Interviewer: A tyrosine on one of its strands marks the site on our target, a bacterial mRNA interferase. The binder is a nanobody, and both chains are numbered sequentially.

Target: MNAMTIRRWSIYRANLDPVIGSEQGKSRPVLVISEDAINDLLNIVNVIPITTRKPGRRVFPNEVLIPANNFGLASESIILCHQIRTLDKQRLSSLYGAVTDSGKQVEVLDALCFQLGIDRA

Starting binder: EVQLQESGGGLVQAGGSLRLSCAASGSISSEYSFGWYRQAPGKQREVVAVILSDGEEFYVDSVKGRFTISRDNAKNTVYLQMNSLKPEDTAVYYCNVVGGDGRGTEEWGKGTLVTVSS

The predicted pose of the binder on its target:
Amino acid sequence: MNAMTIRRWSIYRANLDPVIGSEQGKSRPVLVISEDAINDLLNIVNVIPITTRKPGRRVFPNEVLIPANNFGLASESIILCHQIRTLDKQRLSSLYGAVTDSGKQVEVLDALCFQLGIDRA
Amino acid sequence: EVQLQESGGGLVQAGGSLRLSCAASGSISSEYSFGWYRQAPGKQREVVAVILSDGEEFYVDSVKGRFTISRDNAKNTVYLQMNSLKPEDTAVYYCNVVGGDGRGTEEWGKGTLVTVSS
């Protein structure tokens, strides 16, 4: 159980199971994307799963690349913005790091808007 | 494969100090983060402090200014310096290490008991 205040842009370990089909499952790093005012108010958060990038794996407009050795992740990784989830805070455990770079944060927001068909002109 | 062993716990009077150590066996990357957690009787395990791979430190509010987390990457060891101890700090203290790839590595120690008498 995690007693720390959960902040937007932090990367935590979370248990995503159960899942079916193409849903991203298992315990893995997730990026907290919900606003901190909401994070403080509710027992749930919105998170985006992270996966390891395999060689040659294309990164699509609804995904964001994290280069190796950034934000608490040693391997090159992909933020899967098309797999956004709502989780109870009890599913979150260890803190890995945080996406502190504002440019990377904009990339995540753009990928989410792409996924949801939201125009961010 | 990483195994963690905590040490340094014991009985101490309020106002006293202890230094906990957590040695990791096996190979870990400097990109891994370490944390200290504690579990008091009848309560859920709570985070105490985390030190990220870039050296950034996080503390729960109840220990800020009193506890300091540090790491020695050459020894694969993380420390928790606990000053101005209070009876409320009585708990089993666990260390963990997290990091790696998009699957996420997480390993926990077995814990060390800290008892703070009033």

Designer: That is the target's Tyr96, next to Ser94 and Leu95. Every structure and outcome here comes from a prediction model, with no binding measured. Each trial is compared with the template, the best design so far.

Interviewer: True or false: Asp101→Tyr, in CDR3, would cost the binder some binding.

Designer: True, binding is predicted to fall. The aspartate only grazes the target's Pro29, Thr52, Leu73 and Ser75, and tyrosine yields no reliable pose. Perhaps the ring doesn't fit this arrangement.

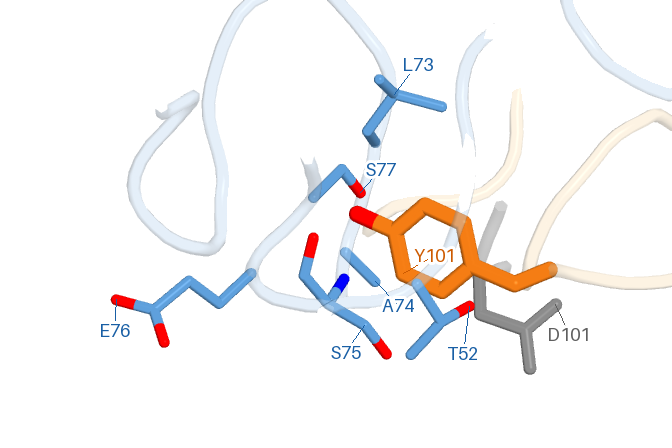
Asp101→Tyr overlaid near target Thr52 and Ser75, with the old side chain gray, the new orange and target residues blue. The close-ups each come from a single predicted structure, whose polar contacts are dashed; the text counts only contacts that most of the models share.

Interviewer: So if I introduce Asn96→Asp in CDR3, does binding go down?

Designer: Yes, the model has it dropping. The asparagine hydrogen-bonds to the target's Ser94, while the variant has no dependable placement. Aspartate adds charge and cannot donate a hydrogen bond; either could matter.

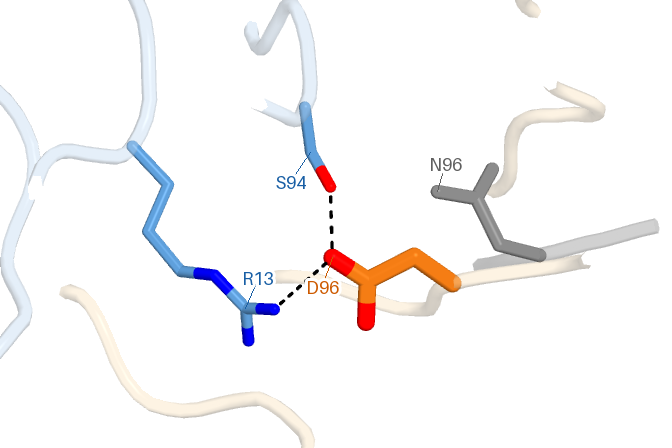
Asn96→Asp beside target Arg13 and Ser94.

Interviewer: Does binding get worse or better with Ser29→Gly in CDR1 plus Gly102→Arg in CDR3?

Designer: Worse, most likely. Ser29 has no lasting contact, while Gly102's backbone bonds to the target's Arg28 and Thr52. The modelled pose becomes uncertain, and neither replacement can be singled out.

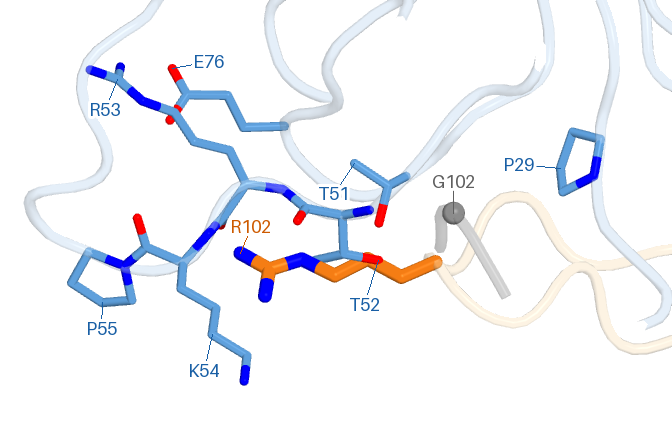
Gly102→Arg overlaid near target Pro29, Thr52 and Arg53.

Interviewer: Is the variant with Phe58→Gly in CDR2 and Gly100→Tyr in CDR3 predicted to bind more strongly?

Designer: No, more weakly. Phe58 rests against the target's Met4 and Leu95, and Gly100 pairs backbones with its Ala74. No trustworthy pose emerges; lost packing or added bulk could be responsible.

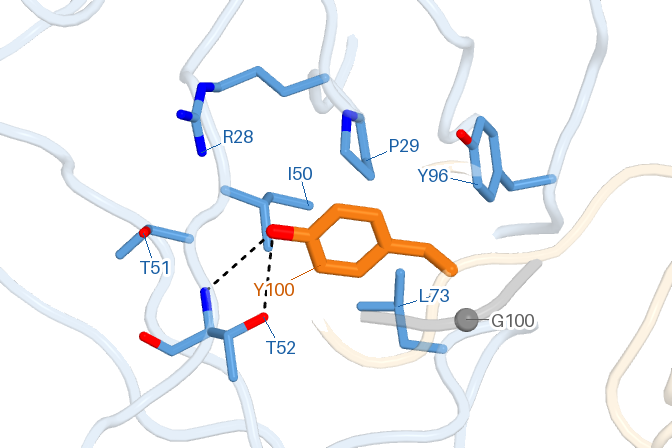
Gly100→Tyr among target Pro29, Leu73 and Tyr96.

Interviewer: Does Phe58→Tyr reduce affinity?

Designer: No, it raises predicted affinity and enters the template. The ring still covers the target's Met4 and Leu95, and the binder's Val60 now meets target Ala3. The hydroxyl has no evident partner to explain the gain.

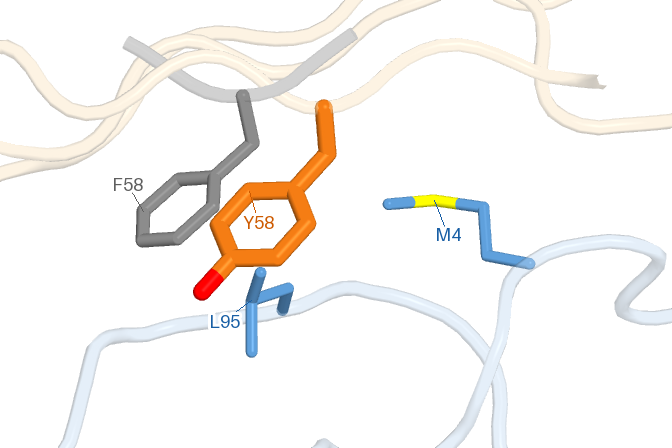
Phe58→Tyr beside target Met4 and Leu95.

Interviewer: True or false: Leu52→Thr, in CDR2, would cost some binding.

Designer: False; it gains predicted binding and is kept. Leucine lies against the target's Leu95 and Gly97, whereas the smaller threonine meets its Gly72 in a shifted pose. The binder's Val47 and Tyr58 leave target Met4, but its Ser33 settles against target Tyr96 and its framework Tyr37 bonds to the backbone of target Leu95. Less bulk may permit this reseating.

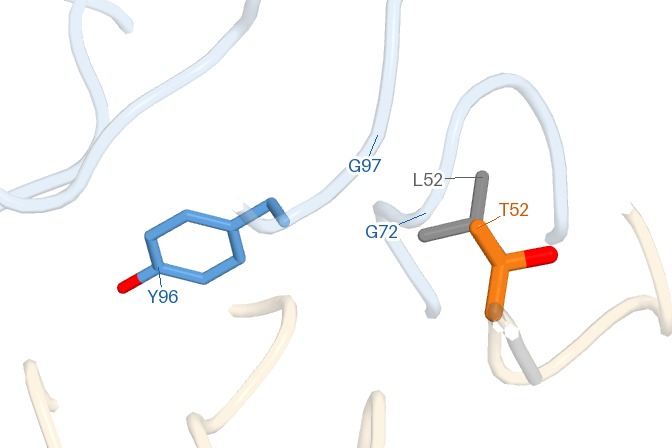
Leu52→Thr, overlaid in the new pose, near target Gly72, Tyr96 and Gly97.

Interviewer: If I introduce Val98→Trp in CDR3, does binding go down?

Designer: Yes, predicted binding drops sharply. Valine nestles among the target's Arg13, Ser94 and Tyr96. Tryptophan, probably too big for that space, leaves no credible pose.

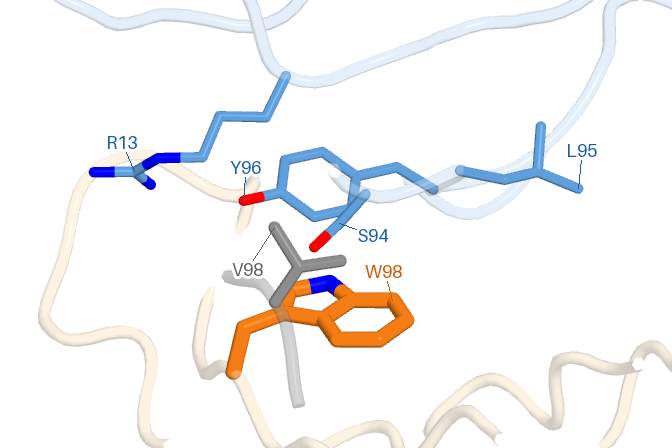
Val98→Trp among target Arg13, Ser94 and Tyr96.

Interviewer: Is Asp101→Tyr worse or better on the present template?

Designer: Better, most likely, and it stays. The aspartate only brushes the target and the tyrosine holds no steady contact, so the reason is unclear, though the binder's Gln44 gains contact with target Met1. The same replacement can fare differently once the template changes.

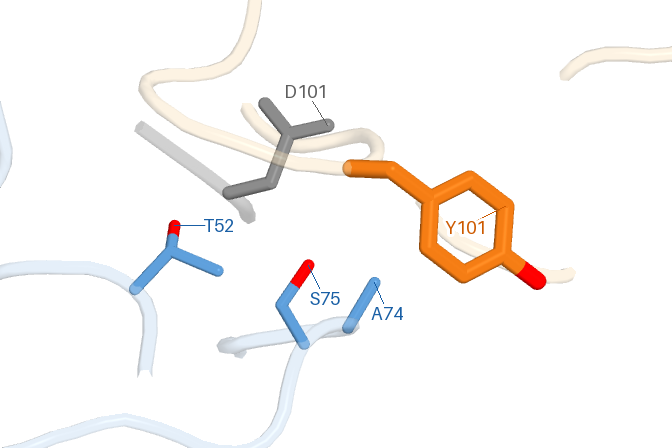
Asp101→Tyr near target Thr52, Ala74 and Ser75.

Interviewer: Is Val50→Leu, in CDR2, predicted to bind more strongly?

Designer: No, far more weakly. Valine sits against the target's Leu95, and with leucine the binder's placement is uncertain. The longer side chain may crowd a snug hydrophobic contact.

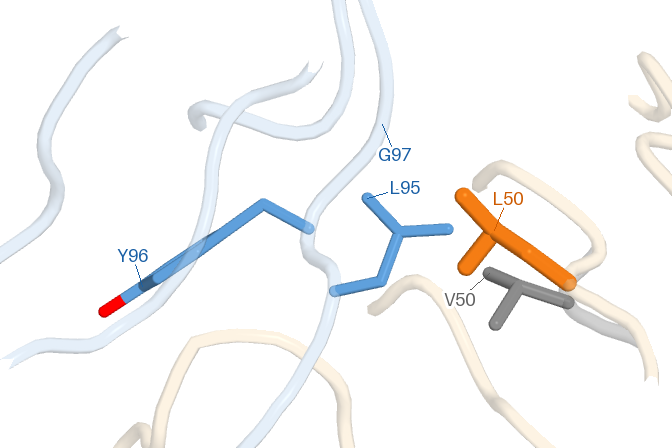
Val50→Leu overlaid near target Leu95, Tyr96 and Gly97.

Interviewer: Do Val98→Ile and Arg103→Ser, together in CDR3, reduce affinity?

Designer: Yes, greatly, in the prediction. Isoleucine keeps the target's Ser94 and Tyr96 but loses its Arg13, which both arginine and serine at 103 merely skim. The binder's Ser33 also loses its bond to the backbone of target Tyr96. Crowding at 98 would fit the tryptophan result, but this pair doesn't isolate it.

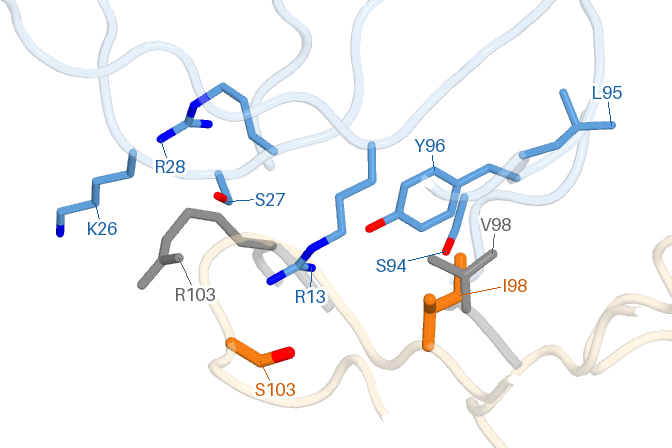
Val98→Ile and Arg103→Ser near target Arg13, Ser94 and Tyr96.

Interviewer: True or false: Gly102→Asp with Arg103→Gln would cost some binding.

Designer: False; predicted binding improves, and both join the template. Gly102 by now has no stable contact, whereas aspartate forms salt bridges with the target's Lys26 and Arg28. Gln103's backbone bonds to target Arg13 and Ser27, and the binder's Tyr101 engages target Leu73 and Ser75. Adding negative charge and removing positive charge plausibly suits this basic patch, though the credit can't be divided.

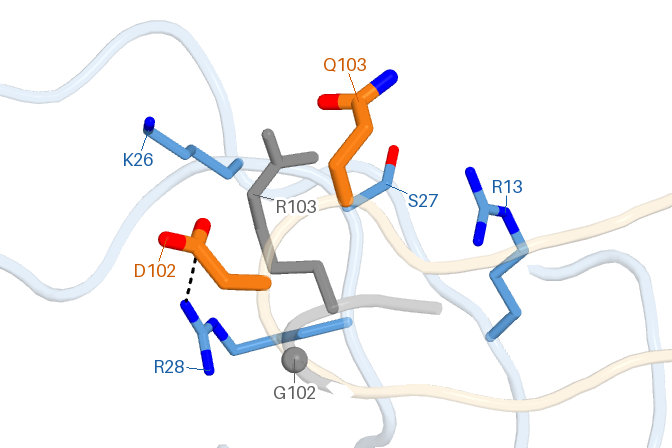
Gly102→Asp and Arg103→Gln, overlaid in the new pose, by target Arg13, Lys26 and Arg28.

Interviewer: If I introduce Gly100→Leu, does binding go down?

Designer: Yes, the model shows a steep drop. Glycine's backbone bonds to the target's Tyr96. Leucine touches target Ala74 instead, and that bond passes to the binder's Gly99. The binder's Ser33 loses target Tyr96, and its Tyr101 loses a bond to target Ser75. A side chain here seems to displace the loop.

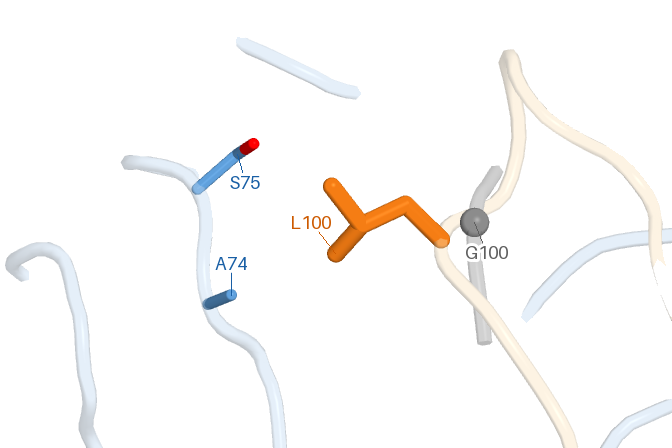
Gly100→Leu beside target Ala74 and Ser75.

Interviewer: Is binding worse or better with Tyr101→Arg and Glu106→Arg, both in CDR3?

Designer: Much worse, most likely. The binder's Tyr101 lies against the target's Pro29, Thr51, Thr52 and Leu73 and bonds to its Ser75 and Ser77; arginine there bonds only to Ser75. Glu106 has a salt bridge to target Arg13 and bonds to target Ser93 and Ser94, all lost as the pose shifts. Both lost packing and charge repulsion could contribute.

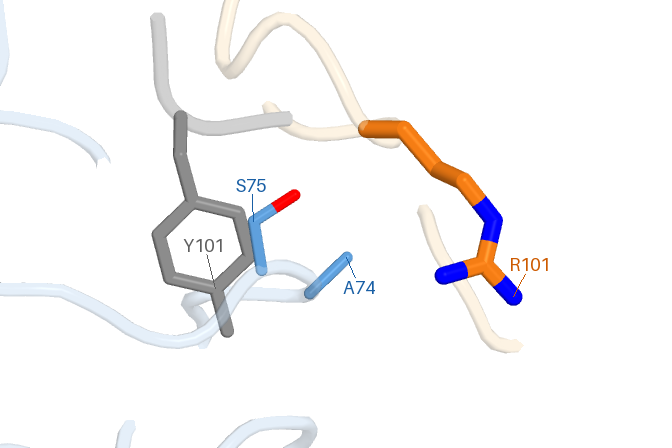
Tyr101→Arg, overlaid in the new pose, near target Ala74 and Ser75.

Interviewer: Is Tyr101→Phe predicted to bind more strongly?

Designer: No, it appears comparable, so tyrosine remains. Phenylalanine gives up the hydrogen bonds but fills the same pocket, also touching the target's Ile50. The ring seems to matter more than the hydroxyl.

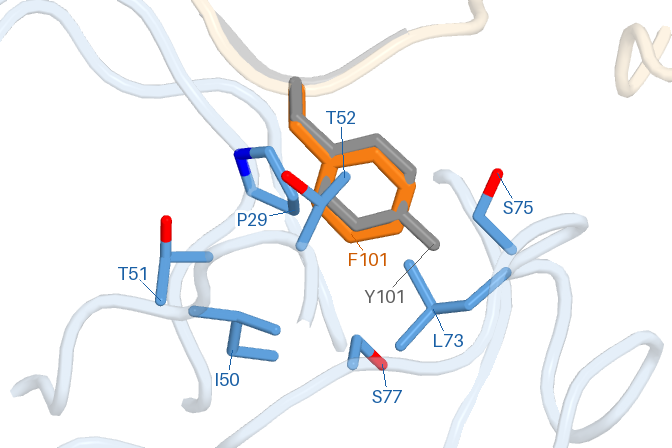
Tyr101→Phe among target Pro29, Ile50, Leu73 and Ser77.

Interviewer: Does Gly100→Asp reduce affinity?

Designer: Yes, it reduces predicted affinity heavily. Aspartate adds bonds to the backbone of the target's Ala74 and Ser75, yet the binder's Ser33 again loses target Tyr96, and its Tyr101 leaves target Pro29. Leucine and aspartate faring alike suggests that the trouble is having any side chain here.

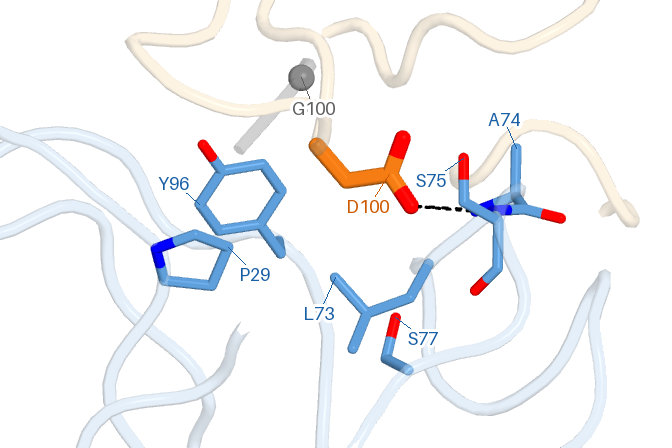
Gly100→Asp among target Ala74, Ser75 and Tyr96.

Interviewer: True or false: Tyr58→Val would cost some binding.

Designer: False; predicted binding is retained, and the template is unchanged. Tyrosine covers the target's Gly97 and Ala98, bonding to the latter's backbone, while valine contacts its Leu95. New contacts from the binder's Ser53 and Asp54 to the target loop spanning Asn69 to Gly72 may compensate.

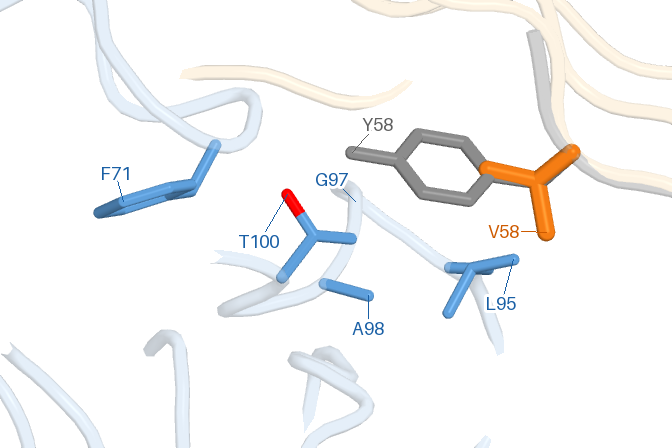
Tyr58→Val near target Leu95, Gly97 and Ala98.

Interviewer: If I introduce Asn96→Tyr, does binding go down?

Designer: Yes, it is expected to drop. Tyrosine trades asparagine's hydrogen bond to the target's Ser94 for packing there and a bond to the backbone of target Leu95. Since aspartate also fares worse, a small neutral amide seems to suit this spot.

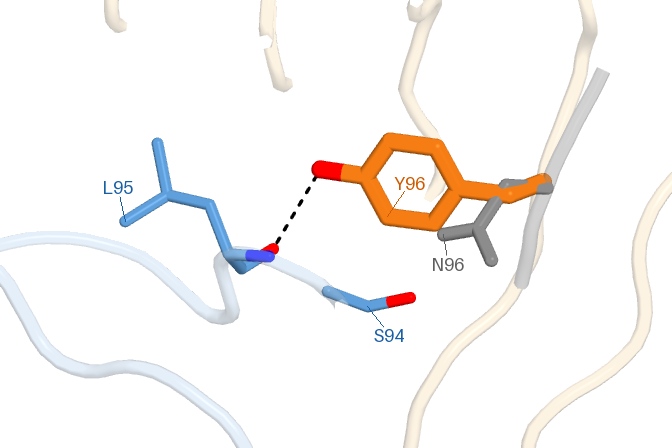
Asn96→Tyr beside target Ser94 and Leu95.

Interviewer: Which design comes out best overall?

Designer: The template carrying Leu52→Thr, Phe58→Tyr, Asp101→Tyr, Gly102→Asp and Arg103→Gln. It is predicted to bind far better than the start, with a confidently modelled interface.

Its sequence: EVQLQESGGGLVQAGGSLRLSCAASGSISSEYSFGWYRQAPGKQREVVAVITSDGEEYYVDSVKGRFTISRDNAKNTVYLQMNSLKPEDTAVYYCNVVGGYDQGTEEWGKGTLVTVSS

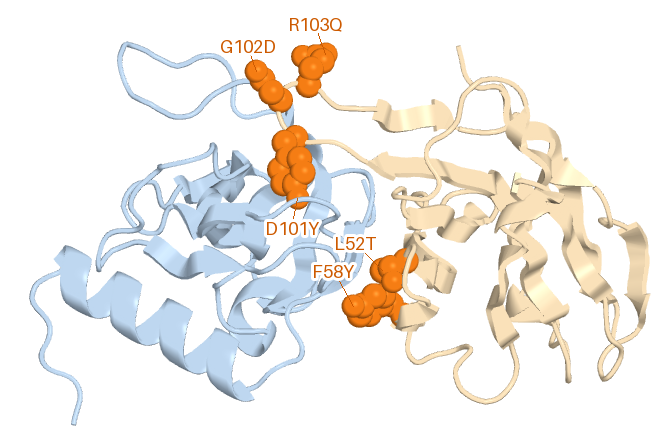
The final complex, target pale blue and binder pale orange, with replaced side chains as orange spheres.

Interviewer: What does this target want from a binder?

Designer: Along the target's Ser94 to Tyr96, the predictions favor compact binder residues: Val50 and Val98 for packing, Asn96 for its hydrogen bond, and Gly100 with no side chain, supported by backbone bonds to the target from Ser33 and Tyr37. In CDR2 they prefer threonine to leucine at 52 and accept tyrosine or valine at 58.

Once the binder is seated this way, they favor an aromatic ring at 101, against the target's Pro29 and Leu73. Facing the target's Arg13, Lys26 and Arg28, they favor acidic Asp102 and Glu106 with neutral Gln103. Avoid extra bulk at 50, 96, 98 and 100, and be wary of adding arginines to CDR3, although those appear only in paired replacements.